Biochemist: A tryptophan in a loop stands out at this site on our target, a nucleotidyltransferase from Katanobacteria.

The target sequence is: MAKKKTLDRKIRNQVYKYLAFIKRNGFRIEKAIVFGSFAKGNPKPWSDIDLCLVSPRFKGDNLEQAAQLAFLAHKIGLFIEPHLFHPHDLKEKFDPLADEIKKYGIEIKEENRSGKSSH

Our starting minibinder, 91 residues long, is: MSELEILKKQLKYEEKIYKAKKKQVKGNPKARRRAQIIYKLPIRWLRRQIEKKMAKEAKKAKKKGKGKKKGKKKLKKFKKAIKKKFKALKR

In silico complex, binder last:
Amino acid sequence: MAKKKTLDRKIRNQVYKYLAFIKRNGFRIEKAIVFGSFAKGNPKPWSDIDLCLVSPRFKGDNLEQAAQLAFLAHKIGLFIEPHLFHPHDLKEKFDPLADEIKKYGIEIKEENRSGKSSH
Amino acid sequence: MSELEILKKQLKYEEKIYKAKKKQVKGNPKARRRAQIIYKLPIRWLRRQIEKKMAKEAKKAKKKGKGKKKGKKKLKKFKKAIKKKFKALKR
């Protein structure tokens, strides 16, 4: 049975909230991709959301930016593990993390009006 | 509450989160190593913000002719406490 991968709506909404919050704090994200256990559909109750954040500004040493992004998640009560990528980093041939993101990743695009219900 | 007090509360909170996460992943070496890397980042960032704020306050007190000894003493005390906590976190 072929089943299309979907991300739990609660998790998707948490990522939307986080992306909006970090944008207000000066982070411009080109692409956001959930991977890891939430994308594979096997999270534990205390799993953090693995979130790939792509920006051309994530070049060289990103340690301070990663620290701030992790803090911002906790500040709004979310447990998101940010992984900072330059756009070129996802194309790197010998990066097992990039390979996992390509294989199992679920991109979070700008909100389409999901729930176009007649209500 | 002052901005410095807010930052110190946030640091305590992040330290509690880190300890709880380490306990949650105790039996999983990969998860424990990842937790040590990721959960220490907000702690390090907050320590740096606190140090910057304390240095700013010490500089401001110097310009107003107040005793700079108070500002320096507070900063030294904070740095000593952080060094002690950093040793504990390495374990």
């Amino acid at each position: 049975m072929a089943k299309k991968k979907t991300l739990d709506r609660k998790i998707r909404n948490q990522v939307y909230k986080y992306l909006a919050f970090i944008k207000r704090n000066g982070f411009r994200i080109e692409k956001a991709i959930v991977f890891g256990s939430f994308a594979k559909g096997n999270p534990k109750p205390w799993s953090d959301i693995d979130l790939c954040l792509v920006s051309p500004r994530f070049k060289g040493d990103n340690l301070e930016q990663a620290a701030q992004l992790a803090f911002l998640a906790h500040k709004i009560g979310l447990f998101i593990e940010p992984h900072l990528f330059h756009p070129h980093d996802l194309k790197e041939k010998f990066d097992p993390l990039a390979d996992e993101i390509k294989k199992y990743g679920i991109e979070i695009k700008e909100e389409n009006r999901s729930g176009k219900s007649s209500h | 509450m002052s901005e410095l007090e807010i930052l110190k509360k946030q640091l305590k909170y992040e330290e509690k989160i880190y300890k709880a996460k380490k306990k949650q992943v105790k039996g999983n070496p990969k998860a424990r190593r990842r937790a040590q890397i990721i959960y220490k980042l907000p702690i390090r960032w907050l320590r740096r913000q606190i140090e910057k704020k304390m240095a700013k306050e010490a500089k401001k007190a110097k310009k107003k002719g107040k005793g700079k000894k108070k500002g320096k003493k507070k900063l030294k005390k904070f740095k000593k406490a952080i060094k002690k906590k950093f040793k504990a976190l390495k374990r």

Structural biologist: All the structures and shifts in binding here are computed, not measured. The starting design has no reliable placement on the target, and each candidate is built from, and compared with, the best design so far.

Biochemist: Say we change R to I at position 44, in the binder's second helix. Gain, loss, or no real change in binding?

Structural biologist: A large predicted gain, so we keep it. The binder now settles into a defined pose, yet its I44 makes no consistent contact with the target, so direct contacts don't explain the improvement.

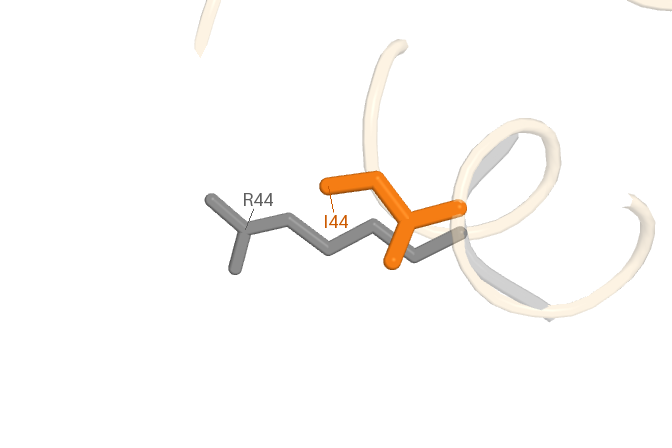
R to I at position 44, with the old side chain gray and the new one orange; target residues, blue in close-ups, are too distant to appear here. In every panel, a dashed line is a polar contact in that particular model; some don't hold up in repeat predictions, and the text doesn't count them.

Biochemist: How would K to L at position 21, in the first helix, change the interaction?

Structural biologist: It would likely weaken it greatly. The binder's K21 forms a salt bridge with target D48, rests against target W46 and hydrogen-bonds to its backbone. Leucine can make neither polar interaction, which may be why no dependable pose emerges.

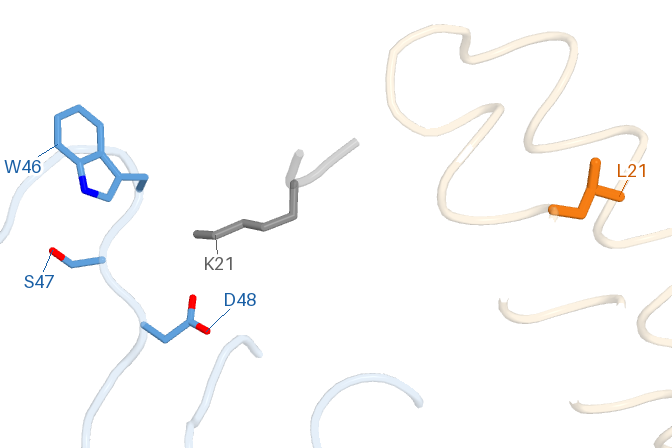
K to L at position 21, overlaid on the earlier pose, with target W46, S47 and D48.

Biochemist: Which way does affinity shift with R to Q at position 34, L to F at position 41 and L to V at position 46?

Structural biologist: Sharply downward, by prediction, and the placement becomes uncertain. In the binder's second helix, R34 pairs with target D50 and E81, L41 lies against target L63 and A67, and L46 meets target F71. Lost charge or altered packing could be responsible.

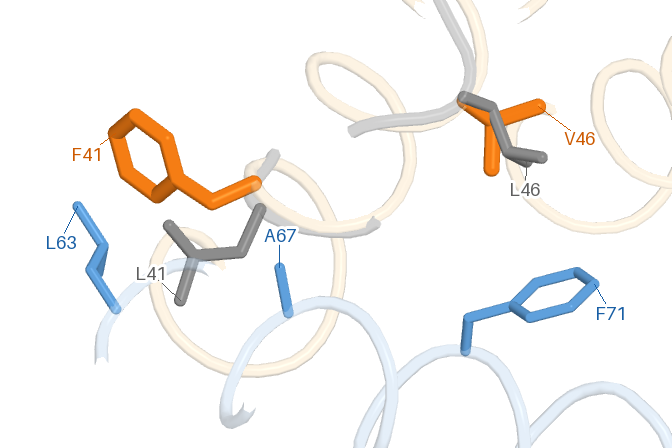
L to F at position 41 and L to V at position 46, overlaid on the earlier pose, with target L63, A67 and F71.

Biochemist: Would a candidate with Q to W at position 10, N to I at position 28 and P to Y at position 42 bind weaker or stronger?

Structural biologist: Much weaker, the prediction says, with no clear pose. Beforehand, binder Q10 touches target F71, binder N28 grazes target W46, and binder P42 nestles against target A70 and F71. Two new aromatics might crowd F71, but no single change can be blamed.

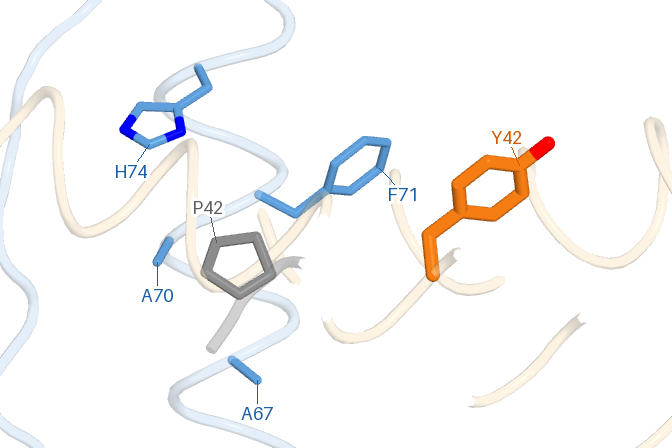
P to Y at position 42, overlaid on the earlier pose, with target A67, A70, F71 and H74.

Biochemist: Say we make only R to Q at position 34. Gain, loss, or neither?

Structural biologist: A predicted loss. Neutral glutamine gives up the salt bridges to target D50 and E81 and finds no lasting partner. Those acidic strand residues appear to want a positive charge opposite them.

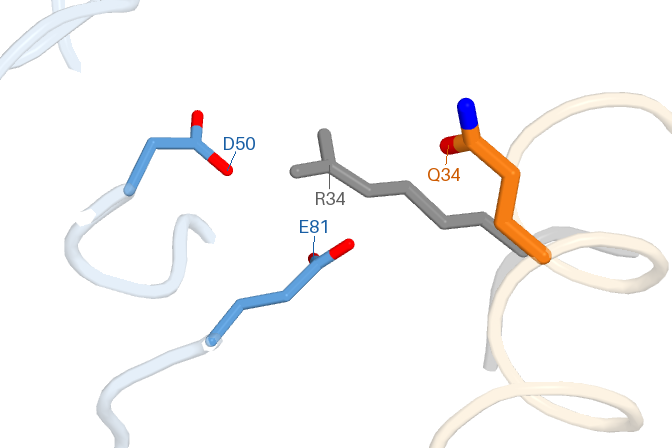
R to Q at position 34, with target D50 and E81.

Biochemist: How would N to R at position 28, in the binder's loop, affect the interaction?

Structural biologist: It is expected to strengthen it, and this becomes the best design so far. Where asparagine only brushes target W46, arginine packs against it. Its long side chain and flat, charged tip plausibly suit the tryptophan ring.

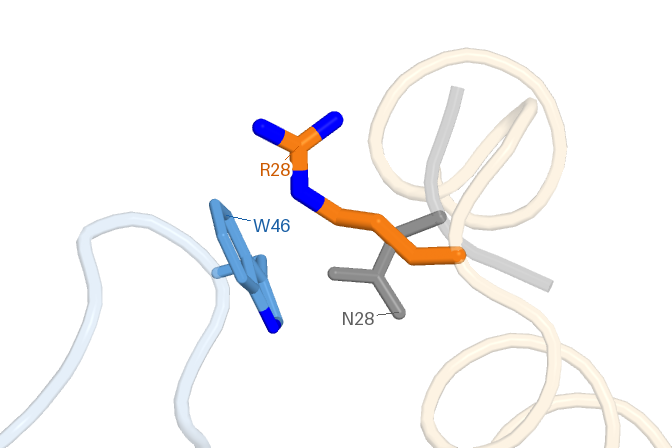
N to R at position 28, with target W46.

Biochemist: Predict the direction in which E to N at position 14, in the first helix, shifts affinity.

Structural biologist: Downward; predicted affinity drops steeply. The shorter asparagine retains glutamate's hydrogen bond to target H74 but loses its packing against target F71 and H74. The binder also shifts, and its K52 loses a salt bridge to target E64, so the cost may extend beyond one position.

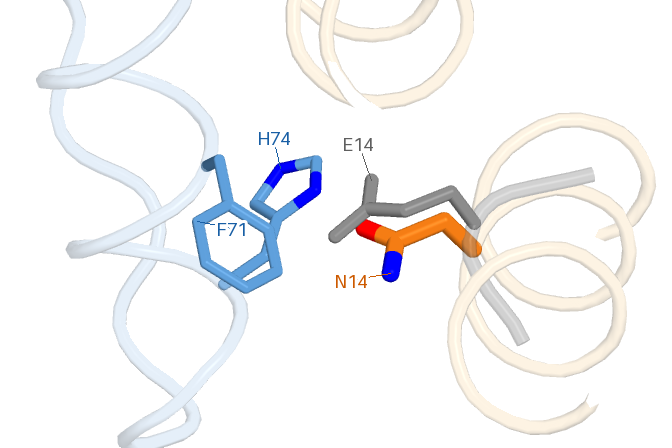
E to N at position 14, with target F71 and H74.

Biochemist: Would Q to H at position 49, in the second helix, make binding weaker or stronger?

Structural biologist: Far weaker, as modelled, and the binder has no settled placement. Its Q49 only skims target E64, so the contacts offer little explanation.

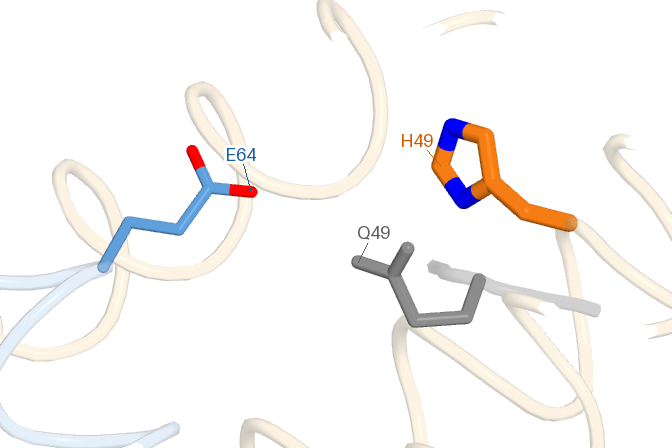
Q to H at position 49, overlaid on the earlier pose, with target E64.

Biochemist: Say we combine K to M at position 21, L to M at position 46 and K to Y at position 83. Gain, loss, or neither?

Structural biologist: A large predicted loss, without a trustworthy pose. Methionine cannot replace binder K21's polar links to target W46 and D48. That is one suspect, but binder L46, against target F71, changes too, as does binder K83, which has no regular target partner.

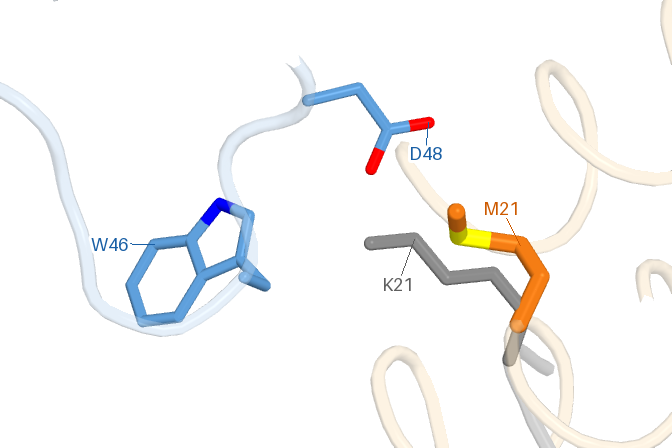
K to M at position 21, overlaid on the earlier pose, with target W46 and D48.

Biochemist: What would K to R at position 21 do to the interaction?

Structural biologist: It is predicted to weaken it greatly. Arginine preserves the bonds to target D48 and the W46 backbone, and even adds packing against target F79. The contacts don't account for the loss, though it suggests that charge alone isn't enough here.

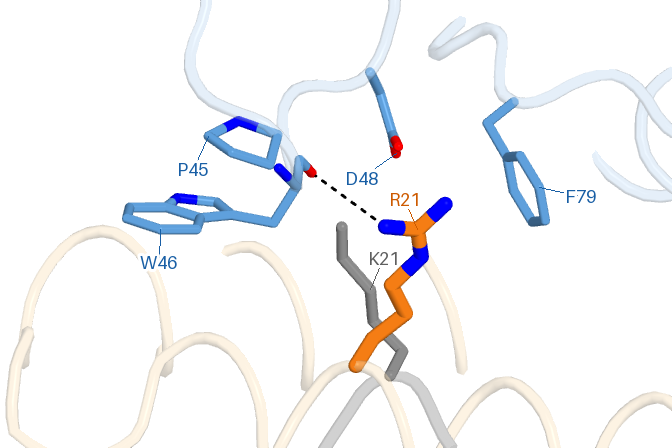
K to R at position 21, with target P45, W46, D48 and F79.

Biochemist: Where does affinity go with Y to F at position 13, E to F at position 14 and R to M at position 34?

Structural biologist: Far downward in the prediction, and the pose is unresolved. Binder Y13 hardly reaches target H74, but binder E14 hydrogen-bonds to it, and binder R34 bridges target D50 and E81. Nonpolar replacements cannot make those bonds, a plausible cause, though their effects aren't separated.

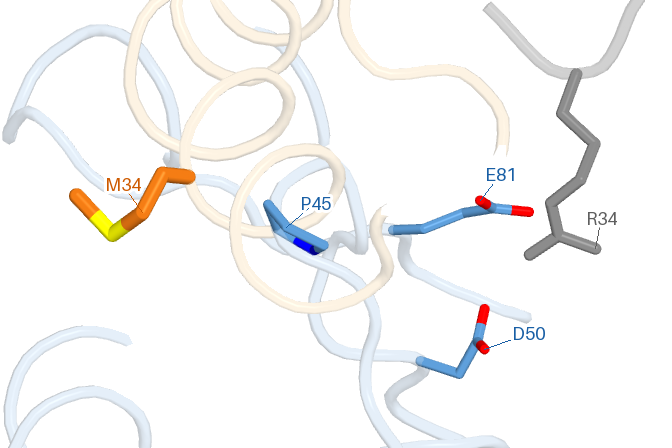
R to M at position 34, overlaid on the earlier pose, with target P45, D50 and E81.

Biochemist: Would a candidate with F to I at position 86, in the third helix, bind weaker or stronger?

Structural biologist: Probably neither; predicted binding is roughly equal, so the binder keeps F86. Phenylalanine leans on target L63 while isoleucine scarcely meets it, suggesting that this contact adds little.

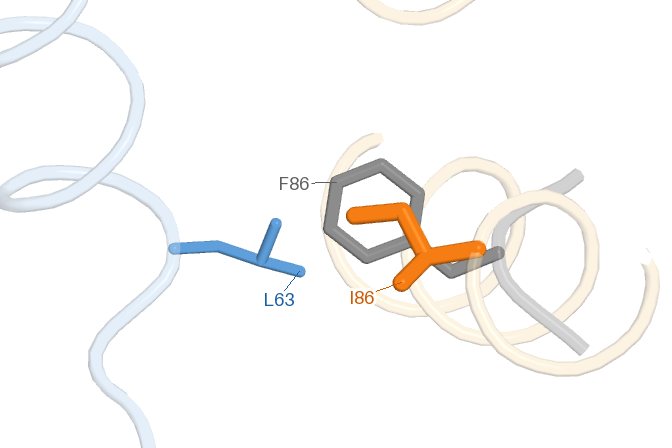
F to I at position 86, with target L63.

Biochemist: Say we change I to V at position 82, in the same helix. Gain, loss, or no real change?

Structural biologist: No real change is predicted, and isoleucine stays. Both side chains sit against target L63, so the extra carbon seems dispensable.

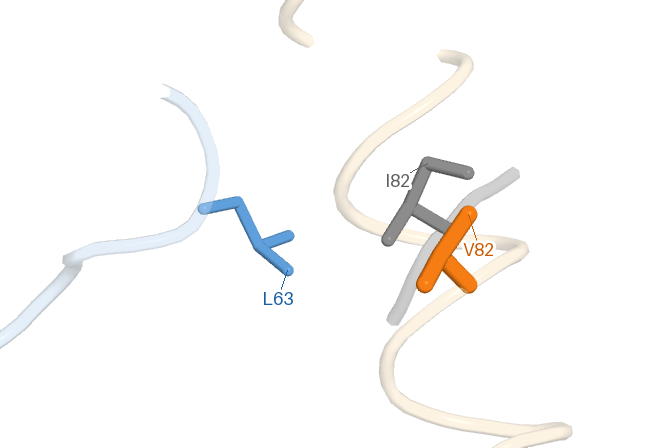
I to V at position 82, with target L63.

Biochemist: How would W to Y at position 45, in the second helix, alter the interaction?

Structural biologist: It would strengthen it, by prediction, and we carry it forward. Tyrosine still covers target A67, Q68 and F71 but drops tryptophan's contact with target E64. The smaller ring may fit this helical surface better, although no new contact explains the gain.

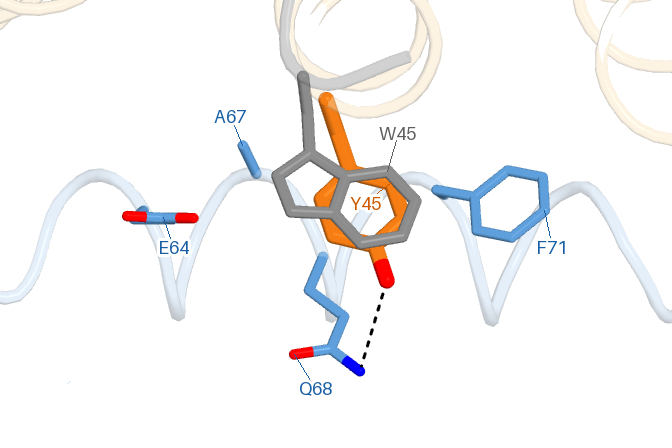
W to Y at position 45, with target E64, A67, Q68 and F71.

Biochemist: Predict the shift in affinity for Q to D at position 10, E to N at position 14 and I to V at position 38.

Structural biologist: Upward; computed affinity rises, and all three are kept. Binder D10 stays against target F71 and adds a salt bridge to target K75. Binder V38 touches target E81, as isoleucine does. Binder N14 again retains only the hydrogen bond to target H74. That change is costly alone in an earlier design, so its surroundings seem to matter. The new salt bridge may compensate, but no candidate isolates it.

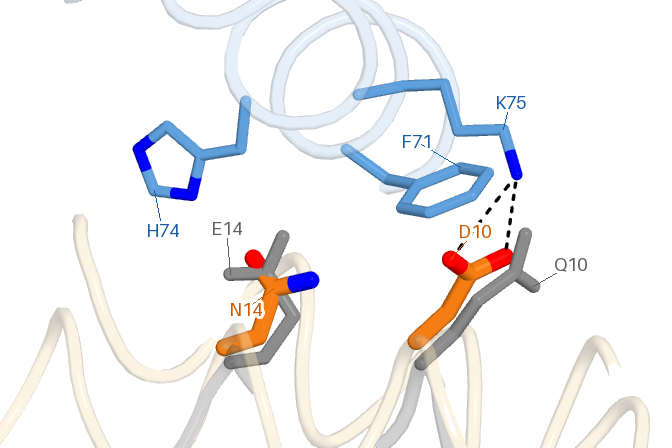
E to N at position 14 and Q to D at position 10, with target F71, H74 and K75.

Biochemist: Would R to K at position 34 leave binding weaker or stronger than in the best design so far?

Structural biologist: Probably neither; they are modelled as about equal, and arginine stays. Lysine makes the same salt bridges to target D50 and E81. Given the loss with glutamine, positive charge looks like the requirement.

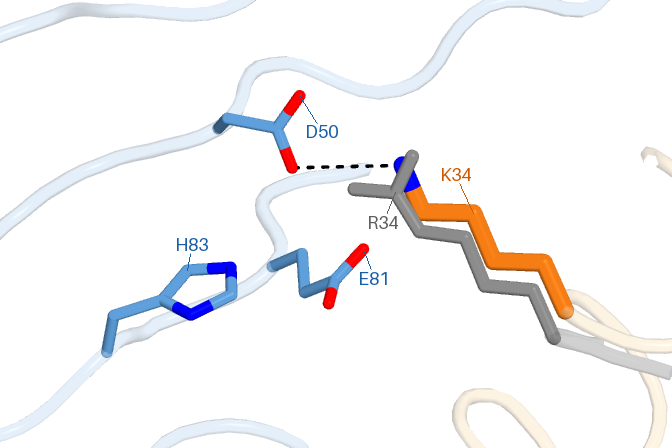
R to K at position 34, with target D50, E81 and H83.

Biochemist: Which design comes out best overall?

Structural biologist: The one carrying D10, N14, R28, V38, I44 and Y45. It has a confidently modelled interface and is predicted to bind far better than the start.

Its sequence is: MSELEILKKDLKYNEKIYKAKKKQVKGRPKARRRAQIVYKLPIIYLRRQIEKKMAKEAKKAKKKGKGKKKGKKKLKKFKKAIKKKFKALKR

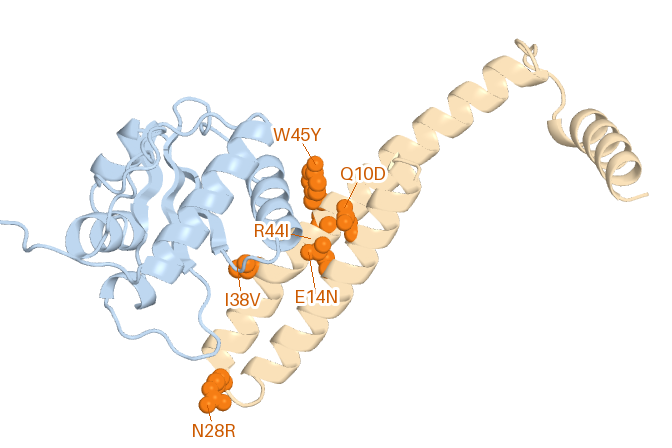
The final complex, with the target pale blue, the binder pale orange and side chains that differ from the start as orange spheres.

Biochemist: So what does this target want from a binder?

Structural biologist: At the target's tryptophan loop, the predictions favor lysine specifically at binder position 21, reaching target D48 and the W46 backbone. Binder Q24, V25 and the long R28 gather around that tryptophan, while binder Y39 hydrogen-bonds to target D48 and lies against target H74 and F79. Opposite target D50 and E81, they favor a positive charge at position 34, either arginine or lysine.

Along the target's helical surface around A67 and F71, the favored design packs L41, P42, Y45 and L46, with tyrosine preferred to tryptophan at 45. Salt bridges flank that patch, from binder D10 to target K75 and binder K52 to target E64, and a polar side chain at binder position 14 bonds to target H74. Isoleucine is favored over arginine at 44 despite lacking a steady contact, and positions 82 and 86 tolerate smaller hydrophobic residues.

The predictions argue against replacing binder K21, neutralizing position 34, putting histidine at 49, or shortening E14 to asparagine on its own. Adding several bulky groups at once around target F71 also looks risky, though that evidence comes only from combined changes.